Designing a minibinder against a Rhodanobacter ASCH domain

The site posed a problem of mixed chemistry. Its loops and short stretches of helix and strand placed acidic side chains among aromatic and aliphatic ones, so a binder had to cover greasy surface without stranding charged groups away from water. The target was an ASCH domain-containing protein from an unclassified Rhodanobacter, and the binder was a helical protein of 94 residues. All structures and effects described here were predicted, and none rests on a binding measurement.

Target sequence: MSTKSARIDYLAAALSAQFPARSVTRTFRMHTERPDSELEPGLFTVLGNGVADYPYEHSDYGPGLDAPAQTELGALRLIVTGQIKLAEGTEGAQVEAAEFDMLADLEAFANAAIGDDKLVTLRLLNARQSAQLDAPYGWIHTEWLLPLLEE

Starting binder: NPPLITEEELDEKMEEFEAELEEELLEFFEKVKDSKDIDKVKADAENIKIYKVGQVAQFLEENNMEGYYKEMVKRLAKVFIEVTKEGLLEILAN

The predicted pose of the binder on its target:
């Protein structure tokens, strides 16, 4: 099997293990295609988002290197989305708060990942929220980098 | 082209590279122990390892031992993981 796909599966399994009350999947679908039973506890979807050159040439630390491609194992770019459905009539600010709760869980996951040799390099790069556009539905979109240490 | 040094000589040199990487990482983590920017610390630690990988790659090329590259990078990765995990956990504990 693809080693990159296996790494993404590994990350999704670790996320699911840390937050068993939420749902975790590898296949994104619009909230209209998801059952309430998955959305109500908050659903994370873990997606591949391509590969990146190793980011050492963008560091403030140490001398810049002309990195030959063969010395780079590269990095996986990842997306983790969160989707949630709150009760009918829920105001947008309450949806926003639930989105921040999902983001806090992902931030806690990033810290916990330090203890896992396969994920110690994992970085959370940025996050976006729904801007209350779909209440009582909420969503977050987060972007990540996972530098690869091994094939 | 045949290797210019023995495997024993390569192993001895790699022990030097490993010790250097460990020392550089430990010094780095002491300097950043109060950092609030974990992601920058991770990126900077990665660059310390990458620089050492470059030195190893050059050494292997100079001695016609490019075939050992992946094995030697794995040795450095073990040092990197051990030191970096401990350093990051100490930062989180502050």
């Amino acid at each position: 099997m693809s080693t990159k796909s296996a790494r993404i599966d590994y990350l999704a399994a670790a996320l699911s293990a840390q937050f068993p009350a939420r749902s975790v999947t590898r296949t994104f679908r619009m909230h209209t295609e998801r059952p309430d039973s998955e959305l109500e506890p908050g659903l994370f979807t873990v997606l591949g988002n391509g590969v990146a050159d190793y980011p050492y040439e963008h560091s403030d630390y140490g001398p810049g290197l002309d990195a030959p491609a063969q010395t780079e194992l590269g990095a996986l770019r990842l997306i983790v989305t969160g989707q949630i459905k709150l009760a009918e009539g829920t105001e947008g600010a309450q949806v926003e708060a639930a989105e921040f709760d999902m983001l806090a869980d992902l931030e806690a996951f990033a810290n916990a990942a330090i203890g896992d040799d396969k994920l110690v390099t994992l970085r959370l790069l940025n996050a976006r929220q729904s801007a209350q556009l779909d209440a009582p539905y909420g969503w977050i979109h987060t972007e990540w980098l996972l530098p690869l240490l091994e094939e | 082209n045949p290797p210019l040094i023995t495997e024993e000589e390569l192993d001895e040199k790699m022990e030097e590279f490993e010790a250097e990487l460990e020392e550089e990482l430990l010094e780095f983590f002491e300097k950043v122990k109060d950092s609030k920017d974990i992601d920058k610390v991770k990126a900077d630690a990665e660059n310390i390892k990458i620089y050492k990988v470059g030195q190893v790659a050059q050494f292997l090329e100079e001695n016609n031992m490019e075939g050992y590259y992946k094995e030697m990078v794995k040795r450095l990765a073990k040092v990197f993981i051990e030191v970096t995990k401990e350093g990051l956990l100490e930062i989180l504990a502050n």

Each candidate was made from, and compared with, the working design, meaning the best one so far. Residues belong to the binder unless labelled as the target's.

1. In F28V+D39E+E46K, F28 of helix 1 had rested on target Y61. In helix 2, D39 had grazed target R123 and its neighbours, and E46 had lain against target Y54, T121 and P147. Computed binding fell steeply, and no reliable pose emerged. Lost aromatic contact or the charge reversal at 46 may have been responsible.

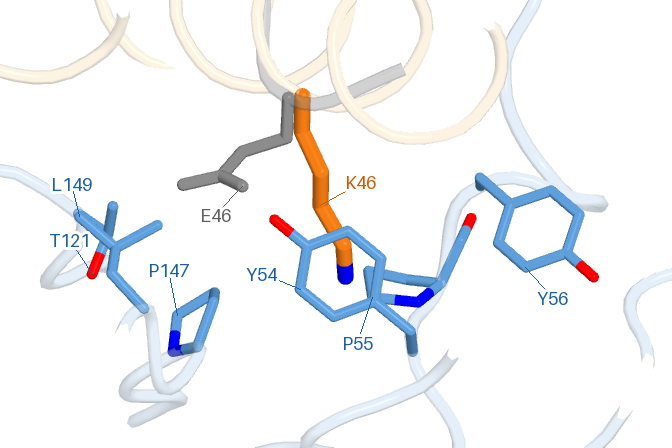
E46K overlaid on the starting pose near target Y54, T121 and P147, with the old side chain gray, the new one orange and target residues blue. In every panel, a dashed line is a polar contact in that particular model; the text follows the consensus of the predictions, so the two can differ.

2. K42R+K49Q altered K42, which packed against target I114 and R123 and hydrogen-bonded to the target L122 backbone, and K49, which touched target L149. The pair was predicted to impair binding severely, leaving the pose uncertain. Arginine kept the charge, but its broad tip may not have fitted where lysine did.

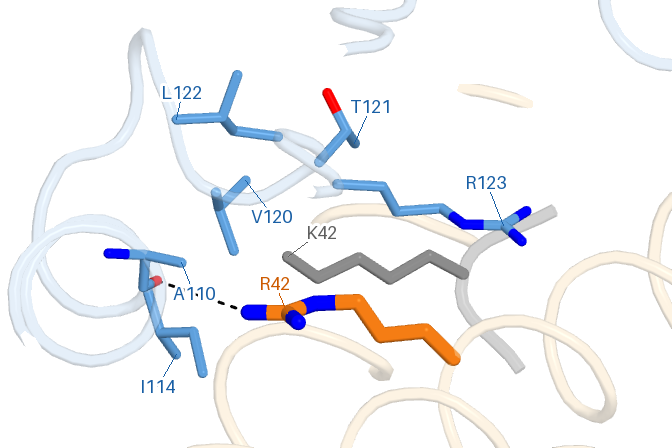
K42R beside target I114, L122 and R123.

3. Before Y51W+K85E, Y51 lay on target P63 and L65, while K85 of helix 3 touched target I114 and G115 and formed a salt bridge with target D117. Computed binding dropped sharply, with no dependable pose. Glutamate facing aspartate probably turned attraction into repulsion, though the bulkier tryptophan could also have contributed.

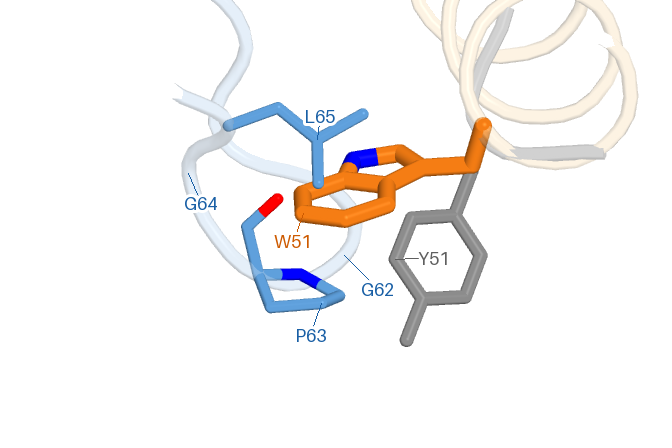
Y51W overlaid on the starting pose near target P63 and L65.

4. K42M+D44Q+L88W changed K42 together with D44, which hydrogen-bonded to target S59 and touched target Y61, and L88, which met target I114. A large loss of binding was predicted, and the binder could not be placed reliably. Methionine lacked lysine's hydrogen-bonding tip, and the other replacements may have crowded their partners.

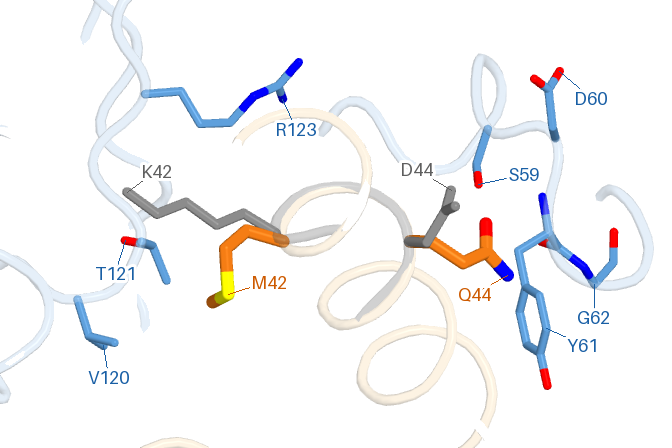
K42M and D44Q overlaid on the starting pose near target S59, Y61 and R123.

5. K31Y+N47T replaced K31, which only brushed target Y61, and N47, which sat against target S59. Computed binding was essentially unchanged, and neither replacement was kept. Y31 found no lasting partner, while T47 hydrogen-bonded to target S59 and packed against target Y56 and Y61. Lost contacts between target Y54 and binder E46 and I50 may have offset these gains.

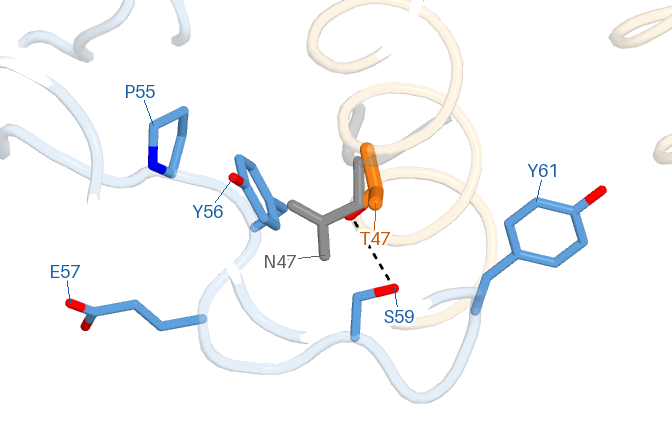
N47T beside target Y56, S59 and Y61.

6. D39M+V53I involved the lightly engaged D39 and V53, which had no stable target contact. The prediction showed little change in binding, so the starting binder remained the working design. M39 reached target R123 and I53 reached target L73, but the added contacts brought no clear benefit.

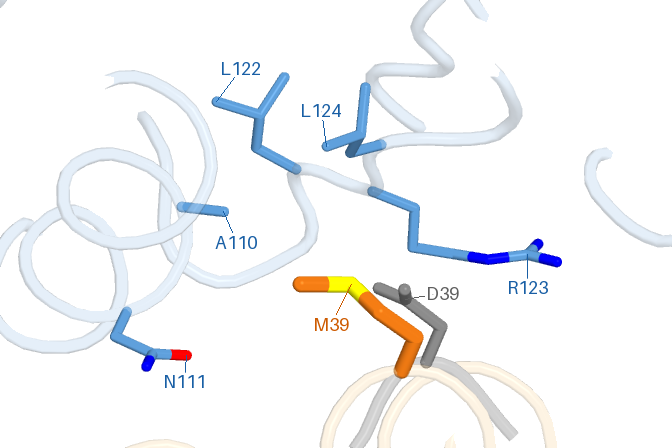
D39M beside target L122, R123 and L124.

7. In K31A+I81D, K31 had skimmed target Y61, and I81 of helix 3 had packed against target D117 and L149. Computed binding went far down, and no credible pose remained. The likelier cause was I81D, which put a negative charge between an acid and a hydrophobic side chain.

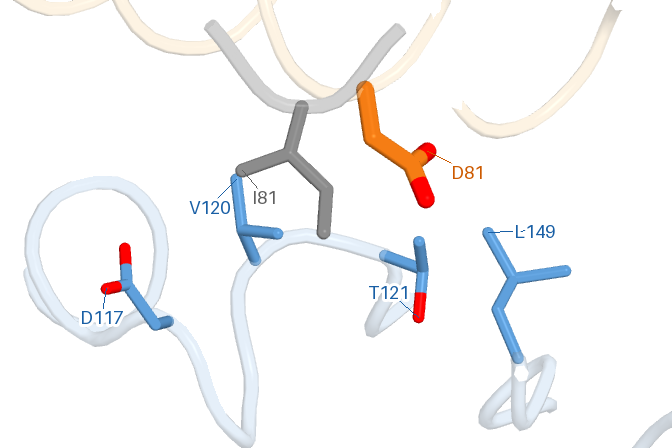
I81D beside target D117 and L149.

8. E16V+E46V replaced E16, in helix 1 without a stable target contact, and E46, against target Y54, T121 and P147. Computed binding rose greatly, and this became the working design. V46 kept the contacts with target T121 and P147, and K49 gained a hydrogen bond to the target L149 backbone. Valine probably avoided the cost of burying a charge on a largely nonpolar patch. V16 still made no lasting contact, although its contribution was not tested separately.

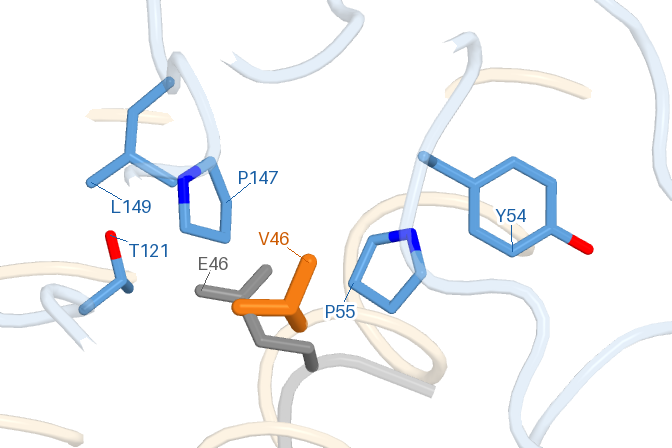
E46V beside target Y54, T121 and P147.

9. D39V+K85R changed two salt-bridging residues: D39, now paired with target R123, and K85, paired with target D117. This was predicted to impair binding heavily, and the pose became unreliable. Valine could not pair with arginine, and R85, though still positive, may have had an unsuitable shape.

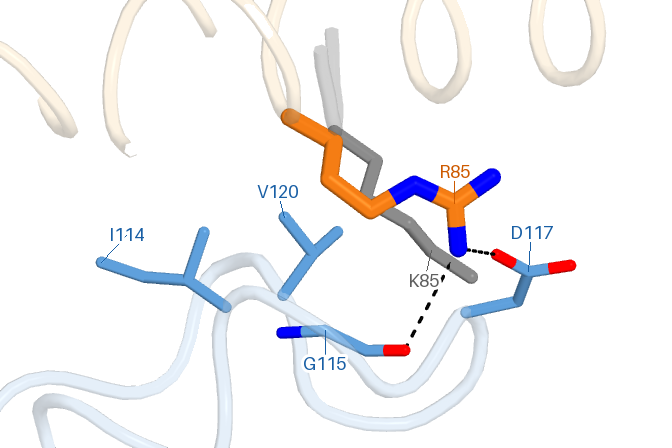
K85R beside target G115 and D117.

10. K42S+V46Q replaced K42, still bonded to the target L122 backbone, and V46, on target T121 and P147. Computed binding went down by a wide margin. S42 made only glancing contacts, apparently too short to do lysine's job. Q46 hydrogen-bonded to target Y56 but left target P147, and K49 lost its backbone bond. The new hydrogen bond evidently did not repay these losses.

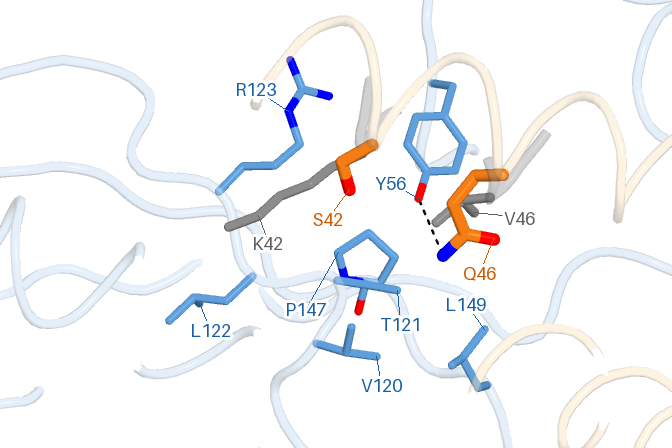
V46Q and K42S near target Y56, T121, L122 and P147.

11. With D39N+I50V, the outgoing residues were D39, salt-bridged to target R123, and I50, lying on target Y54. The pair was predicted to improve binding and was carried forward. N39 still packed against target R123 and hydrogen-bonded to the target L124 backbone, V50 met target A69, and K42 added packing against target L122. The salt bridge was thus dispensable here, perhaps because a backbone hydrogen bond took its place.

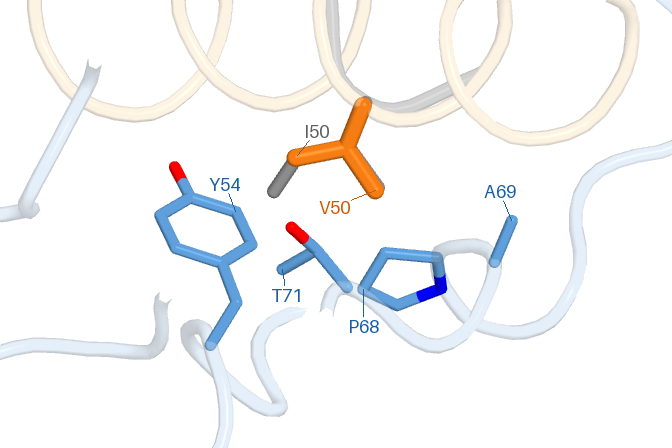
I50V near target Y54 and A69.

12. K42Q+L88K altered K42, by now nestled against target I114 and T121 through R123, and L88, on target I114. Computed binding plunged, with no trustworthy pose. Glutamine offered less reach and no charge, while K88 probably brought a charge onto a hydrophobic contact.

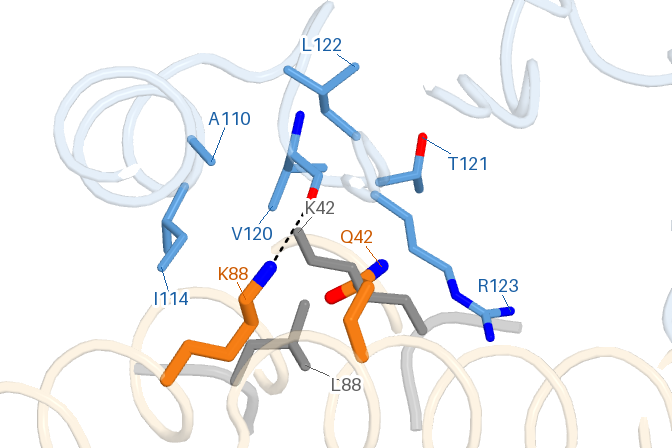
K42Q and L88K near target I114, L122 and R123.

13. In N47G+K49L+Y69V, N47 had grazed target S59 and L65, K49 had bonded to the target L149 backbone, and Y69 of helix 3 had brushed target T71 and E72. Computed binding went up, and all three replacements entered the working design. L49 packed against target L73 and V69 against target E72. A43 gained a backbone hydrogen bond to target S59, while K40 and D44 engaged target D60. Glycine, itself scarcely in contact, may have let this loop approach helix 2, though the replacements could not be credited individually.

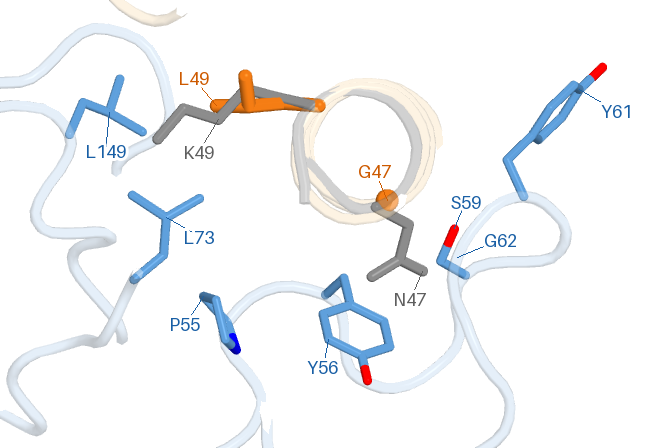
N47G and K49L near target S59, Y61, L73 and L149.

14. D44N+V73T replaced V73, which skimmed target E72 and L73, and D44, which touched target Y61 and hydrogen-bonded to target S59 and the target D60 backbone despite the nearby like charge. The pair was predicted to impair binding. N44 lost those bonds, while T73 stayed marginal. Aspartate's hydrogen bonds seemed to be worth more than relief from repulsion.

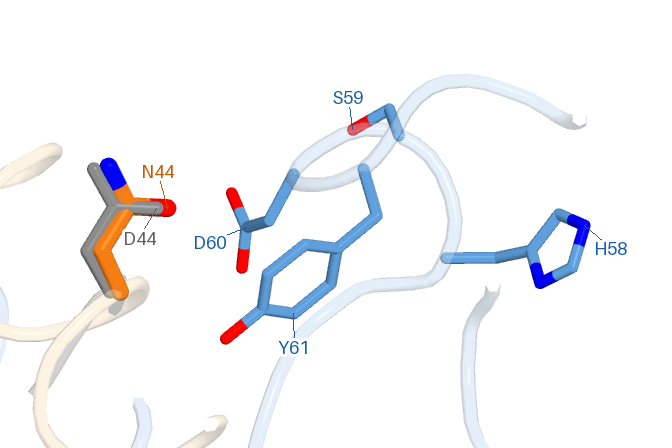
D44N beside target S59, D60 and Y61.

15. K40V+L88I changed K40, salt-bridged to target D60, and L88, against target I114. Computed binding fell substantially. I88 kept its contact and V40 touched target Y61, but the salt bridge vanished, along with hydrogen bonds from A43 to target S59 and from D44 to the target D60 backbone. Lysine had probably helped hold that loop in place.

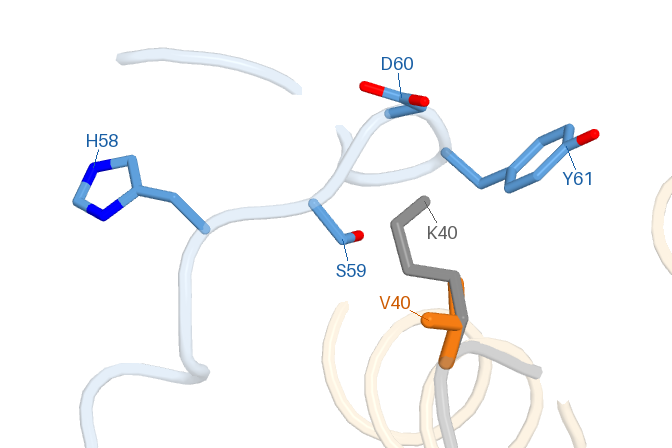
K40V beside target D60 and Y61.

16. G47D+L49A replaced G47, lightly touching the target loop around S59, and L49, on target L73. A major drop in binding was predicted. A49 lost stable contact, and D47 pressed against target Y56 and H58 while A43 and D44 lost hydrogen bonds to the loop. Since threonine and asparagine had been tolerated earlier, aspartate's charge near this acidic loop may have mattered as much as its size.

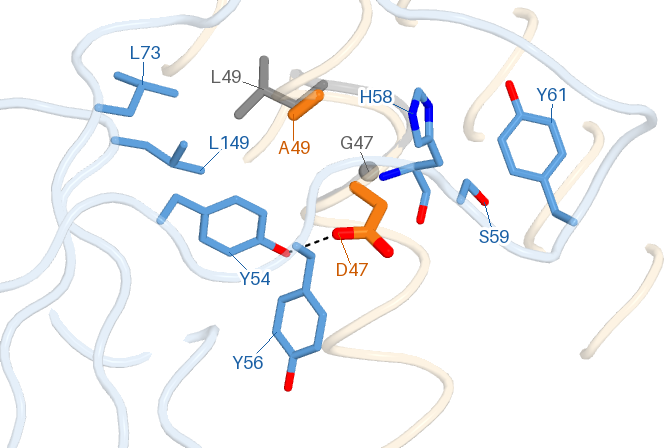
G47D and L49A near target Y56, H58 and L73.

17. Before I38W+N39Y+V73Q, I38 of helix 2 touched target I114, N39 engaged target R123 and L124, and V73 brushed target E72 and L73. Computed binding went down drastically, without a convincing pose. Adjacent aromatic rings may have overcrowded this edge, and tyrosine was unlikely to reproduce asparagine's backbone bond.

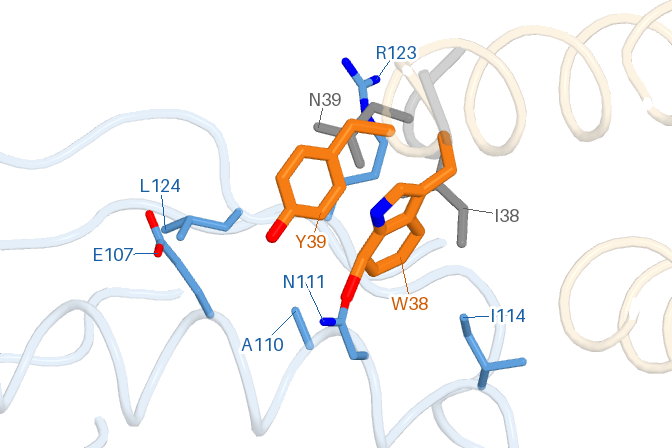
N39Y and I38W near target I114, R123 and L124.

18. K42G+I48V shortened K42, with its packing and bond to the target L122 backbone, and I48, which rested on target Y61. The result was predicted to impair binding greatly. G42 merely grazed target T121, V48 lost stable contact, and neighbouring contacts from N39 and A43 disappeared. Both side chains probably needed their length.

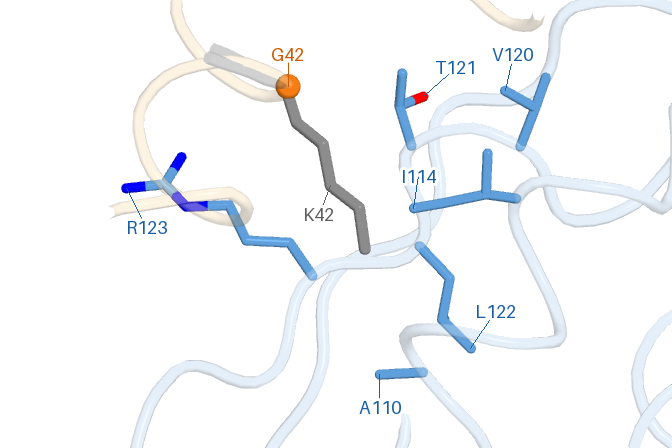
K42G near target I114, T121 and L122.

The best design overall was candidate 13, carrying E16V+D39N+E46V+N47G+K49L+I50V+Y69V. Its computed binding was far above that of the starting binder, and its interface was predicted with confidence.

Final binder: NPPLITEEELDEKMEVFEAELEEELLEFFEKVKDSKDINKVKADAVGILVYKVGQVAQFLEENNMEGYVKEMVKRLAKVFIEVTKEGLLEILAN

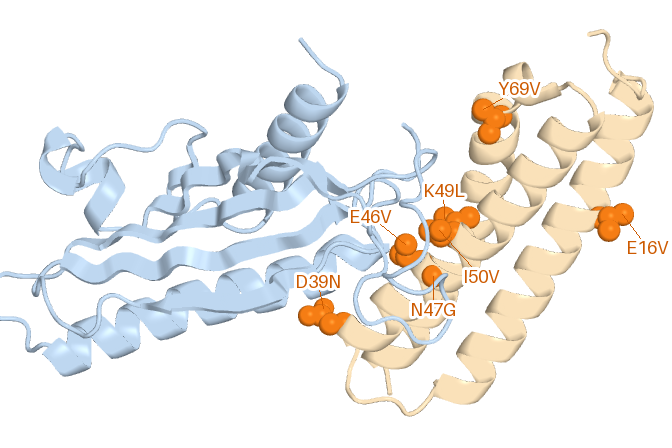
The whole final complex, with the target pale blue, the binder pale orange and side chains that differ from the start as orange spheres.

The predictions favored an interface carried by helices 2 and 3, with lysine at 42 reaching the target L122 backbone; every candidate that replaced it fared far worse, though always alongside other changes. They also favored K40 and D44 at the target S59–D60 loop, K85 opposite target D117, asparagine at 39 and glycine at 47. Elsewhere the preference was for nonpolar side chains: small valines at 46 and 50, leucine at 49, F28 and I48 on target Y61, I81 on target L149, and aliphatic residues such as I38 and L88 around target I114. The changes to avoid, judging from these combined replacements, were charges on hydrophobic patches, new acids facing target acids, bulky rings near target I114, and shortening side chains that reached a backbone partner.